# Fitting a minibinder to an arginine-rich site on a glutaredoxin-like protein

This site on a glutaredoxin-like protein from Actinomycetes mixes positively charged arginines with oily leucine and aromatic side chains. A binder has to accommodate charges that are costly to take out of water while covering the nonpolar surface beside them. All structures and binding effects here are computed, and none is measured.

Target sequence: MADSQASTSPQSSDRQAIEVYWRPGCPFCRRLMRALRGSGLTLREVNIWEDAEAAARVRSVADGNETVPTVFIGDRALVNPSSRQVFAAIGHQPPPRLWDRLRGR

Starting design, a 91-residue minibinder: DRLVFRASNGVTMVIEWRDGNIIIRITGKSETVVTIPKSAAERARRKGVNVDELVEDLAFEVMEDVENGKMSEAEVVRAFRVLREVIESVQ

Structure prediction before any mutation:
Amino acid sequence: MADSQASTSPQSSDRQAIEVYWRPGCPFCRRLMRALRGSGLTLREVNIWEDAEAAARVRSVADGNETVPTVFIGDRALVNPSSRQVFAAIGHQPPPRLWDRLRGR
Amino acid sequence: DRLVFRASNGVTMVIEWRDGNIIIRITGKSETVVTIPKSAAERARRKGVNVDELVEDLAFEVMEDVENGKMSEAEVVRAFRVLREVIESVQ
């Protein structure tokens, strides 16, 4: 009598969801999302101009302002963080800095 | 198209894409302009180099360092001169 199980789920190791709240025309948002995607992180990207509840969520953590980018890691909010601040918050090693690479490293 | 960065210590950077040139103006105690010429930028792009992302990424990194007191105006100028040299050397 044999029970076969093929239930290994490859998605479980990528479940550290990082929510980036952004708006169109925001270069800080574009740069942040590019830096985070470039490190293999899976992002949920939320356009606050298309989602009133998302805009309200940002206001609740940004002193009433719709400050973007704002990053949520669960209930933890980072308002206008650098990519390095996001990496530190999740315990992830940041990529080498571009200037260090240009200096001949 | 242009990007503007202003640090709390008065160092500013303005990046303009004009007539195919990428013009980086760094102002603080003095004013320095670093220009990536159209011919170099276009040649590097044809070779698969994302020149525009490199310029943006360097700007965000160095201006964050300026804001945190880790980089001077002169070091920012040097970083963009090195980036220009790297782009110009493609091929």
């Amino acid at each position: 009598m044999a029970d076969s199980q093929a239930s290994t789920s490859p998605q479980s190791s990528d479940r550290q969801a990082i929510e980036v709240y952004w708006r169109p025309g925001c270069p800080f948002c574009r740069r942040l999302m590019r830096a985070l995607r470039g490190s293999g992180l899976t992002l949920r990207e939320v356009n606050i101009w298309e989602d009133a509840e998302a805009a309200a969520r940002v206001r609740s953590v940004a002193d009433g302002n719709e400050t973007v980018p704002t990053v949520f890691i669960g209930d933890r909010a980072l308002v206008n963080p650098s990519s390095r601040q996001v990496f530190a918050a999740i315990g992830h090693q940041p990529p080498p800095r571009l200037w260090d690479r240009l200096r001949g490293r | 198209d242009r990007l503007v960065f202003r640090a709390s210590n008065g160092v500013t950077m303005v990046i303009e894409w004009r007539d195919g040139n990428i013009i980086i103006r760094i102002t603080g105690k003095s004013e320095t302009v670093v220009t990536i010429p159209k011919s170099a930028a276009e040649r590097a792009r044809r070779k698969g180099v994302n020149v525009d992302e490199l310029v943006e990424d360097l700007a965000f990194e160095v201006m964050e360092d300026v804001e945190n007191g880790k980089m001077s105006e002169a070091e920012v100028v040097r970083a963009f001169r090195v980036l220009r040299e790297v782009i110009e050397s493609v091929q």

The binder meets the target mainly through its second helix, with help from its first strand, a loop and its third helix. Each round applies a set of swaps to the working design, the best one so far. All swapped residues belong to the binder.

## Round 1: Asp57 to Gly, Glu61 to Ile, Val82 to Thr

In this variant, the predicted bond with the target is far weaker than in the starting design, which stays in place. Asp57 normally forms salt bridges with target Arg31 and Arg34, while Glu61 hydrogen-bonds to the backbone of target Leu98 and Trp99. Neither glycine nor isoleucine has a side chain that can do this. Threonine also adds polarity where Val82 touches that tryptophan. The variant has no reliable placement, so these explanations are inferred from the old contacts.

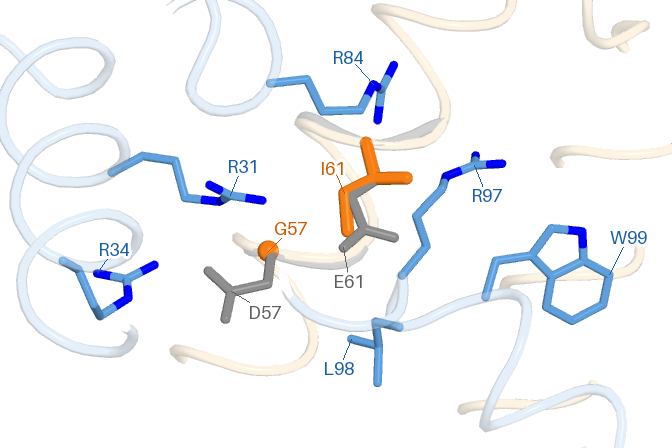
Glu61 to Ile and Asp57 to Gly on the earlier design's pose, with old side chains gray, new ones orange, and target residues including Arg31, Arg34 and Trp99 blue. Throughout, dashed lines are the polar contacts of just the one model drawn; the text counts only contacts that most of the models share.

## Round 2: Glu61 to Phe, Glu64 to Pro, Asp65 to Glu

Against the working design, this set is predicted to be far worse. Glu64 hydrogen-bonds to target Ser82 and pairs with target Arg84, and Asp65 pairs with target Arg97. Proline removes the first of these acids and may distort the second helix, while phenylalanine gives up Glu61's hydrogen bonds. No convincing complex forms.

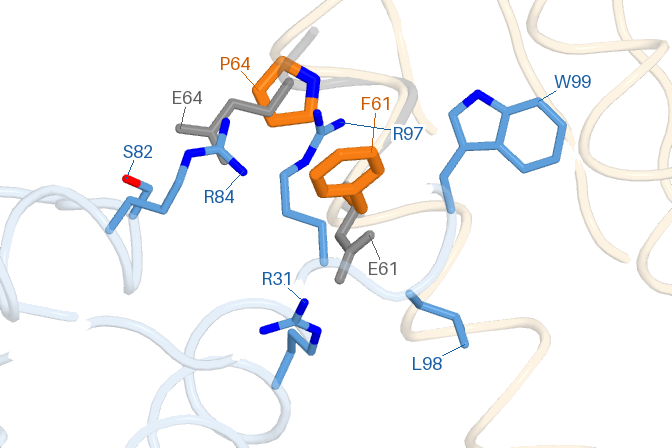
Glu61 to Phe and Glu64 to Pro on the earlier pose, with target Ser82, Arg84 and Arg97.

## Round 3: Asp57 to Glu, Leu58 to Gln, Glu61 to Asp

Per the model, these swaps probably impair recognition severely, and the binder's position becomes uncertain. Both acids keep their charge but change their reach, which may misalign them. Glutamine also puts a polar amide where Leu58 rests against target Trp99 and Leu102.

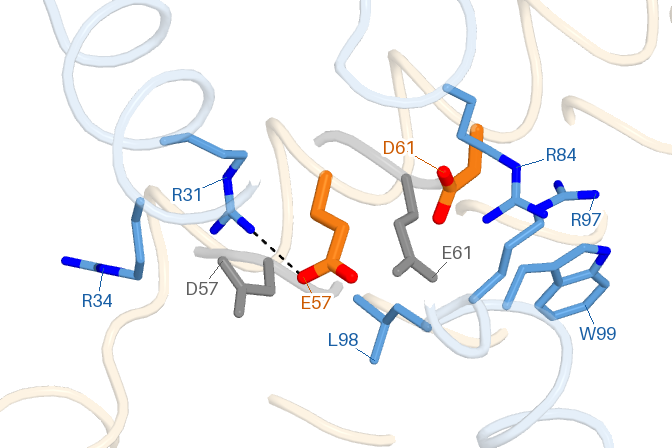
Glu61 to Asp and Asp57 to Glu, with target Arg31, Arg34, Leu98 and Trp99.

## Round 4: Glu61 to Trp, Glu64 to His, Ala79 to Val

The variant's predicted hold on the target is much weaker, with no dependable docking. Rings replace acids that engage the target's backbone, Ser82 and Arg84. On the third helix, valine may crowd the spot where Ala79 meets target Trp99.

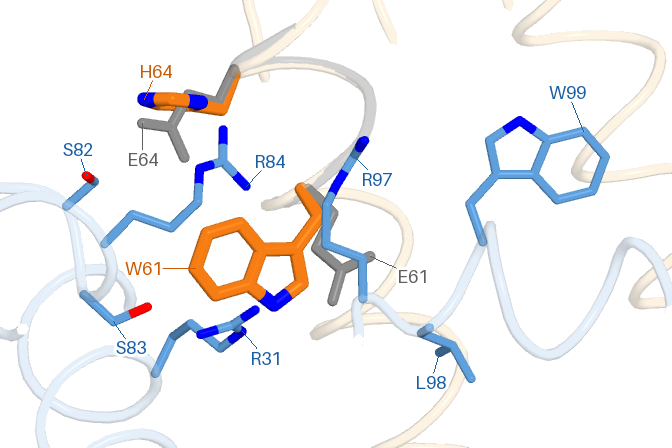
Glu61 to Trp and Glu64 to His on the earlier pose, with target Ser82, Arg84 and Trp99.

## Round 5: Glu53 to Tyr, Leu54 to Arg, Lys70 to Glu

This trio is predicted to be better than the starting design and becomes the working design. Tyr53 lies against target Arg34 as Glu53 did, and an aromatic face can suit arginine's flat charged group. Arg54 keeps the contact with target Leu98, plausibly through its hydrocarbon stem.

In the loop, Lys70 had no steady partner, whereas Glu70 grazes target Arg84 with a complementary charge. Asp57 stops packing against target Arg31 but keeps the salt bridge. No single swap can take the credit.

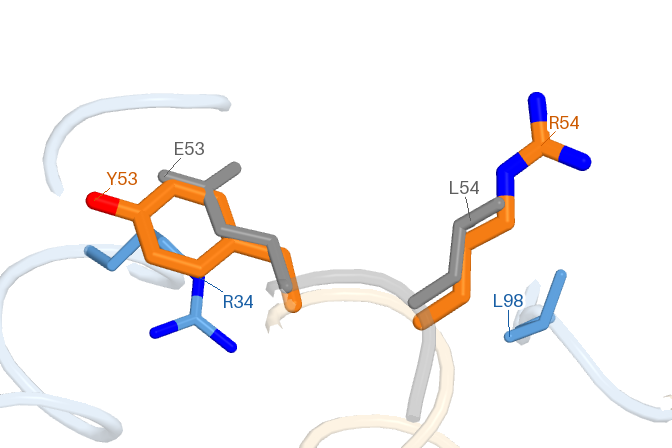
Glu53 to Tyr and Leu54 to Arg, with target Arg34 and Leu98.

## Round 6: Tyr53 to Glu, Asp57 to Glu, Val82 to Lys

These swaps probably damage recognition badly, according to the model, which cannot place the variant with confidence. The starting design docked with Glu53, so suspicion falls more on the others. A longer acid at 57 may fit target Arg31 and Arg34 poorly, and lysine brings charge to Val82's contact with target Trp99.

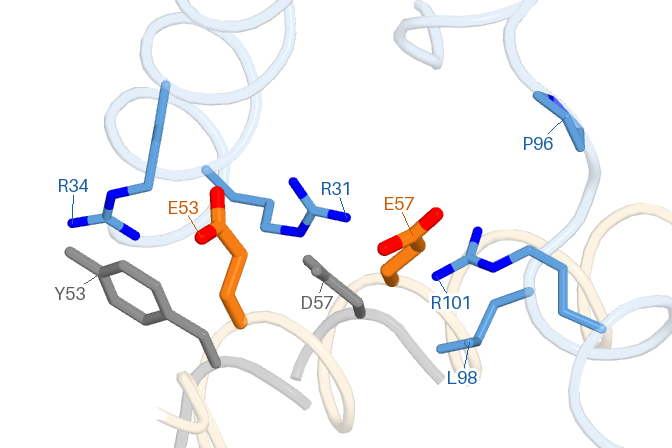
Asp57 to Glu and Tyr53 to Glu, with target Arg31 and Arg34.

## Round 7: Leu58 to Ile, Glu61 to Asp, Ala79 to Tyr

Here the computed bond is far weaker than in the working design, and no settled arrangement emerges. All three original residues touch target Trp99. Isoleucine branches closer to the helix, aspartate may fall short of the target's backbone, and tyrosine needs much more room than alanine.

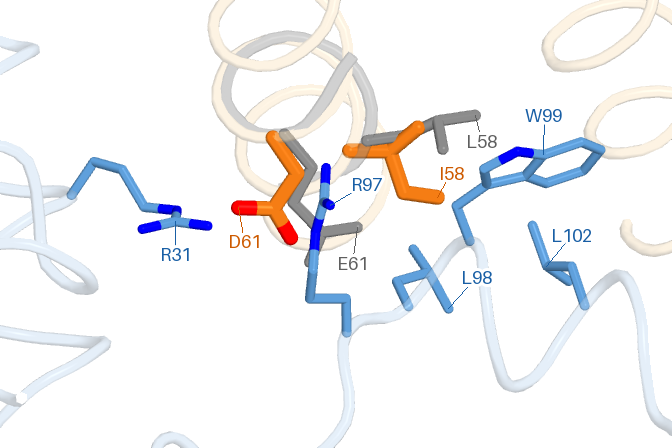
Glu61 to Asp and Leu58 to Ile on the earlier pose, with target Leu98, Trp99 and Leu102.

## Round 8: Leu3 to Ala, Glu61 to Ala, Val62 to Gln

The prediction for this set is far worse than for the working design. Alanine shrinks the first strand's contact with target Pro27 and, at 61, removes the hydrogen-bonding acid. Val62 only brushes target Arg97, and without a trustworthy complex the role of its replacement is unknown.

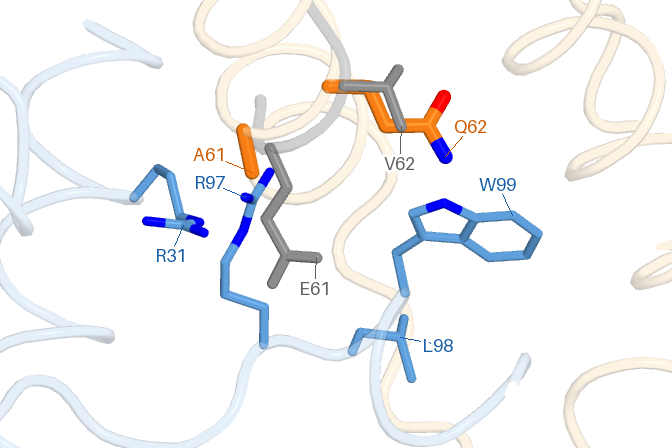
Glu61 to Ala and Val62 to Gln on the earlier pose, with target Arg97, Leu98 and Trp99.

## Round 9: Asp57 to Thr, Asp65 to Asn, Met71 to Tyr

Per the model, recognition probably suffers greatly, leaving the docking unresolved. Neutral residues cannot keep Asp57's salt bridges to target Arg31 and Arg34, or Asp65's to target Arg84 and Arg97. A rigid ring also replaces the flexible loop residue Met71 against target Trp99.

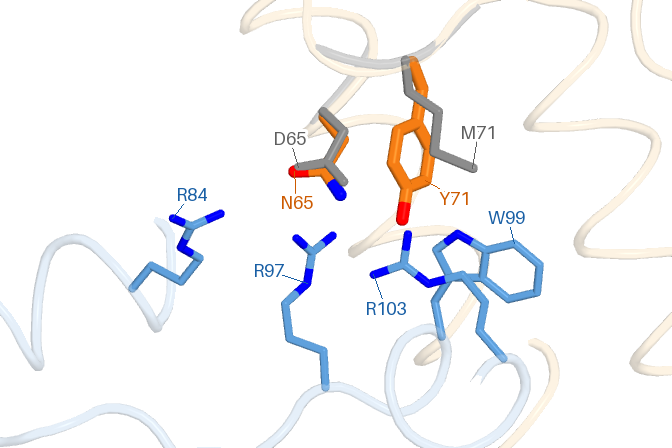
Met71 to Tyr and Asp65 to Asn on the earlier pose, with target Arg84, Arg97 and Trp99.

## Round 10: Glu61 to Val, Val82 to Trp, Leu83 to Ile

In this variant, predicted binding is much weaker and no clear fit appears. Valine cannot supply Glu61's side-chain hydrogen bonds. On the third helix, tryptophan may crowd target Trp99, while isoleucine reshapes Leu83's contact with target Leu102.

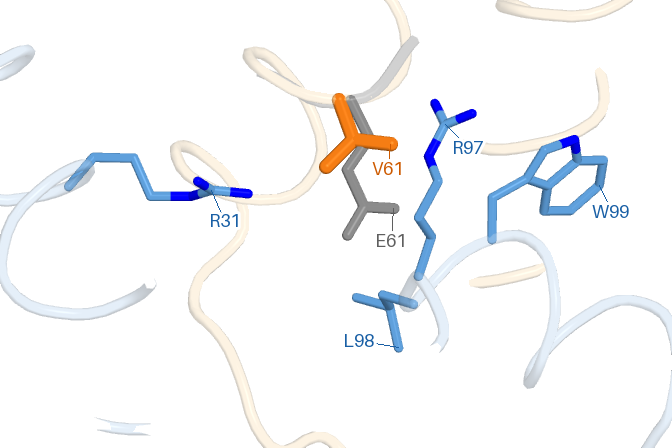
Glu61 to Val on the earlier pose, with target Arg97, Leu98 and Trp99.

## Round 11: Ser39 to Arg, Ala41 to Ser, Lys47 to Arg

This set is computed to be roughly equivalent to the working design and is not kept. All three positions lie on the first helix and have no steady target contact before or after, which fits the neutral result.

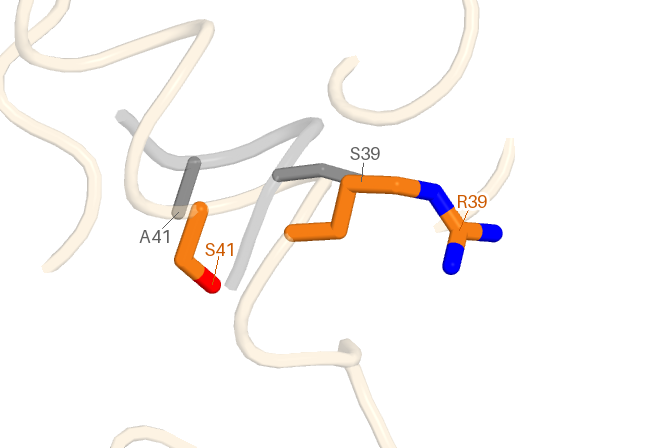
Ser39 to Arg and Ala41 to Ser, with no target residue close enough to draw.

## Round 12: Glu16 to Asp, Lys47 to Arg, Ser89 to Glu

The model suggests that these swaps enhance recognition, and they enter the working design. They sit on the second strand, first helix and third helix, none in steady touch with the target, so contacts do not explain the gain. The added negative charge at 89 might suit the positive site from a distance.

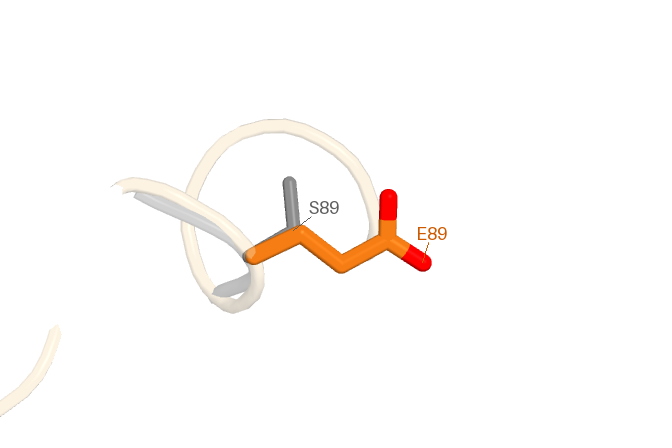
Ser89 to Glu, with no target residue close enough to draw.

## Round 13: Arg54 to Tyr, Glu61 to Asp, Asp65 to Glu

The predicted bond is far weaker than in the new working design, with no credible placement. Tyrosine alters the contact with target Leu98. The acids trade lengths, which may pull 61 away from the target's backbone and misalign 65 with target Arg97. Keeping the same charges is not enough in this combination.

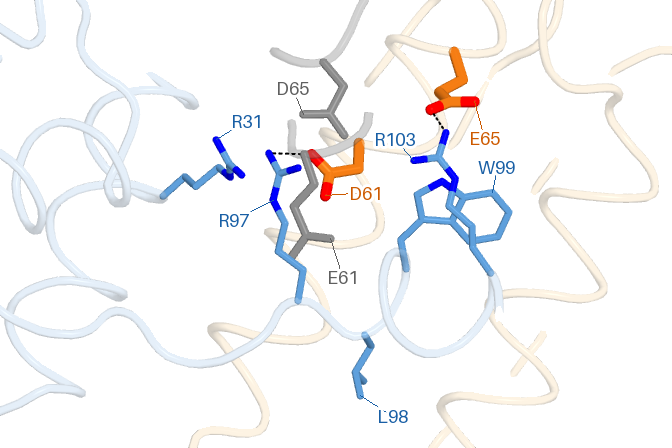
Glu61 to Asp and Asp65 to Glu, with target Arg97, Leu98 and Trp99.

## Round 14: Glu64 to Phe, Met71 to Ile, Ala79 to Ser

Compared with the working design, this variant is predicted to be far worse, and its orientation is uncertain. Glu64 now lies against target Arg84 and still hydrogen-bonds to target Ser82, a bond phenylalanine cannot keep. The surface facing target Trp99 gains a shorter, branched residue at 71 and a polar one at 79.

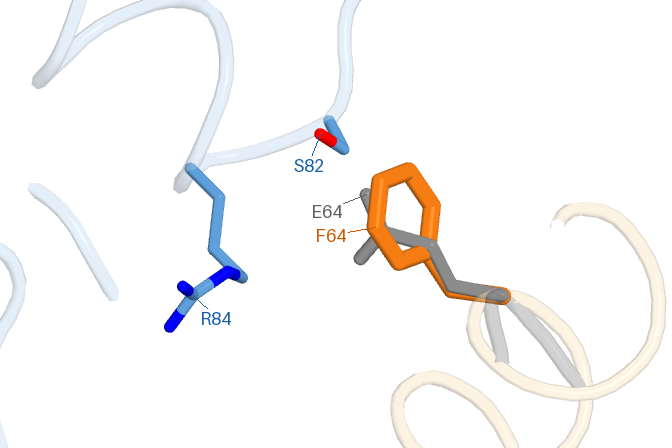
Glu64 to Phe on the earlier pose, with target Ser82 and Arg84.

## Round 15: Phe60 to Met, Asp65 to Gly, Ala79 to Glu

Per the model, these swaps probably impair recognition sharply, and no reliable complex results. Methionine lacks the flat ring that Phe60 lays against target Phe28 and Arg31. Glycine drops the salt bridge to target Arg97, and glutamate puts bulk and charge beside target Trp99.

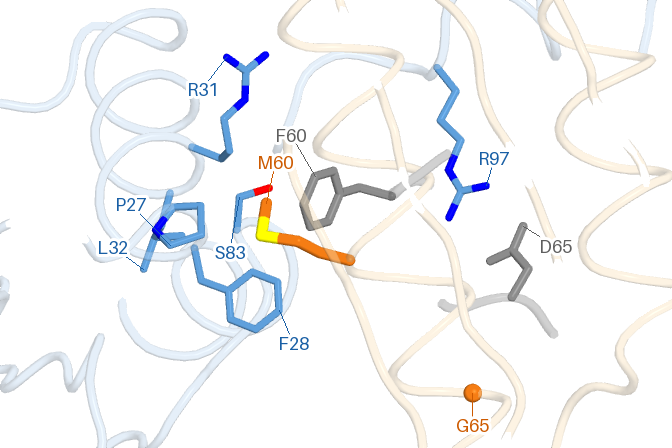
Phe60 to Met and Asp65 to Gly, with target Phe28, Arg31 and Arg97.

## Round 16: Phe60 to Lys, Met71 to Gln, Ala79 to Tyr

This variant's modelled grip is far weaker than the working design's, with no well-defined docking. Lysine replaces the ring at 60 with a charge likely to repel target Arg31. Polar glutamine and bulky tyrosine may both spoil the fit around target Trp99.

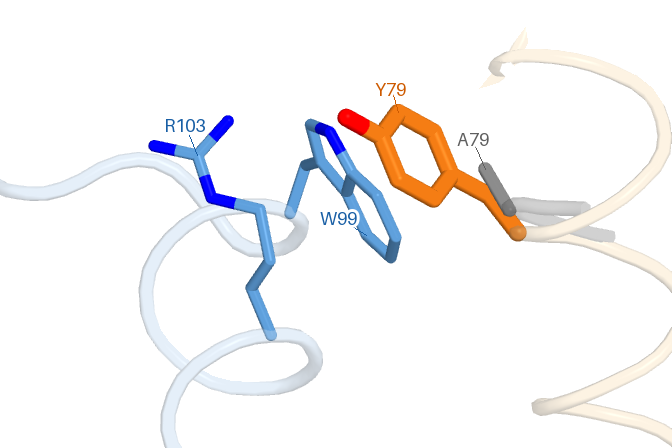
Ala79 to Tyr on the earlier pose, with target Trp99 and Arg103.

## Round 17: Leu3 to Ile, Ala7 to Ser

The pair is predicted to be better than the working design and is carried forward. Both sit on the first strand. Ile3 touches target Pro27 just as Leu3 did, and position 7 has no steady contact either way. Isoleucine favors strands and may steady this one, though neither swap is tested alone.

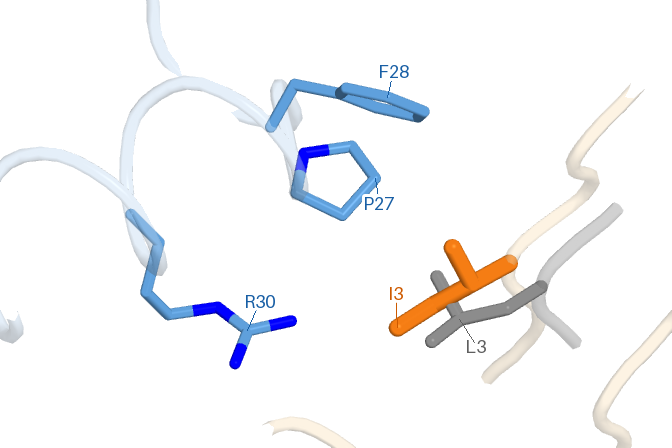
Leu3 to Ile, with target Pro27, Phe28 and Arg30.

## Round 18: Tyr53 to Trp, Glu56 to Leu, Val82 to Gly

By the model's account, recognition probably deteriorates greatly, and the binder finds no convincing position. Leucine forfeits Glu56's salt bridges to target Arg30 and Arg34, while tryptophan enlarges the ring against the latter. Val82 by now only skims target Trp99, Leu102 and Arg105, but glycine could loosen the third helix.

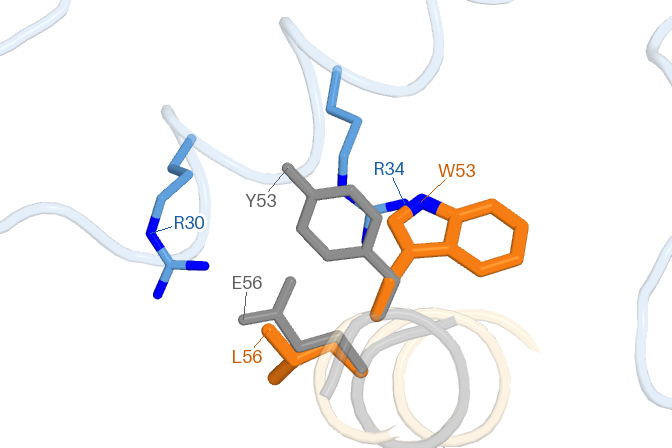
Glu56 to Leu and Tyr53 to Trp on the earlier pose, with target Arg30 and Arg34.

## Round 19: Arg18 to Val, Glu31 to Asn, Val34 to Ile

In this variant, the predicted bond is stronger than in the working design, and all three swaps are kept. These binder positions, on the second and fourth strands, make no steady target contact before or after. An effect on the binder's own sheet is possible, but the interface offers no explanation.

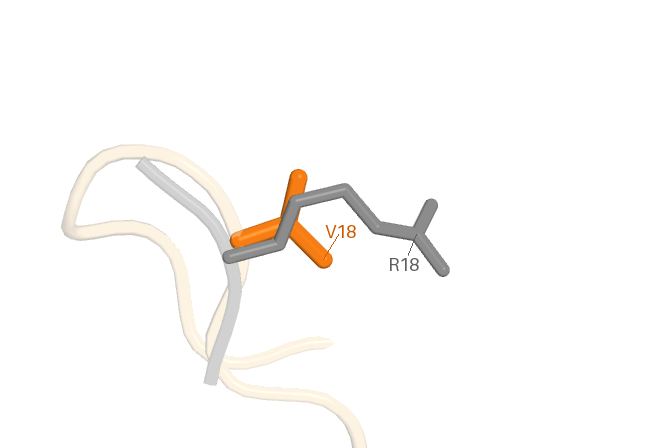
Arg18 to Val, with no target residue close enough to draw.

## The final design

The best design overall combines the swaps of rounds 5, 12, 17 and 19. It is predicted to be far better than the start, with a confidently modelled interface.

Final sequence: DRIVFRSSNGVTMVIDWVDGNIIIRITGKSNTVITIPKSAAERARRRGVNVDYRVEDLAFEVMEDVENGEMSEAEVVRAFRVLREVIEEVQ

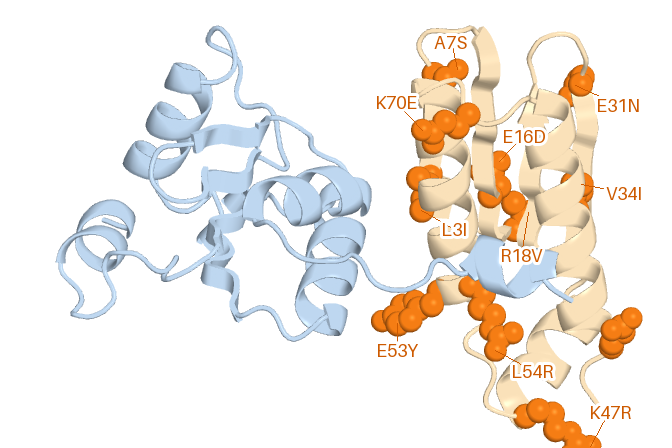
The whole final complex, with the target pale blue, the binder pale orange and side chains that differ from the start as orange spheres.

## What this target wants from a binder

The predictions favor a helix of precisely placed acids. Binder Glu56 pairs with target Arg30 and Arg34, Asp57 with target Arg31 and Arg34, and Asp65 with target Arg84 and Arg97. Glu64 hydrogen-bonds to target Ser82, and Glu61 to the backbone of target Leu98 and Trp99. Every variant replacing Glu61, even with aspartate, is predicted to be far worse, although each carries other swaps too.

They also favor close-fitting nonpolar side chains: Leu58, Met71 and a small Ala79 against target Trp99, with Leu58 and Leu83 against target Leu102. Binder Phe5 and Phe60 cover target Phe28, and Ile3 meets target Pro27. Positions 3, 53 and 54 allow some variation, with Tyr53 on target Arg34 and Arg54 on target Leu98 in the final design.

The predictions disfavor sets of swaps that remove or resize the paired acids, take away Phe60's ring, or add bulk or polarity around target Trp99. The computed gains all leave those features intact and change the edge of the interface or positions outside it.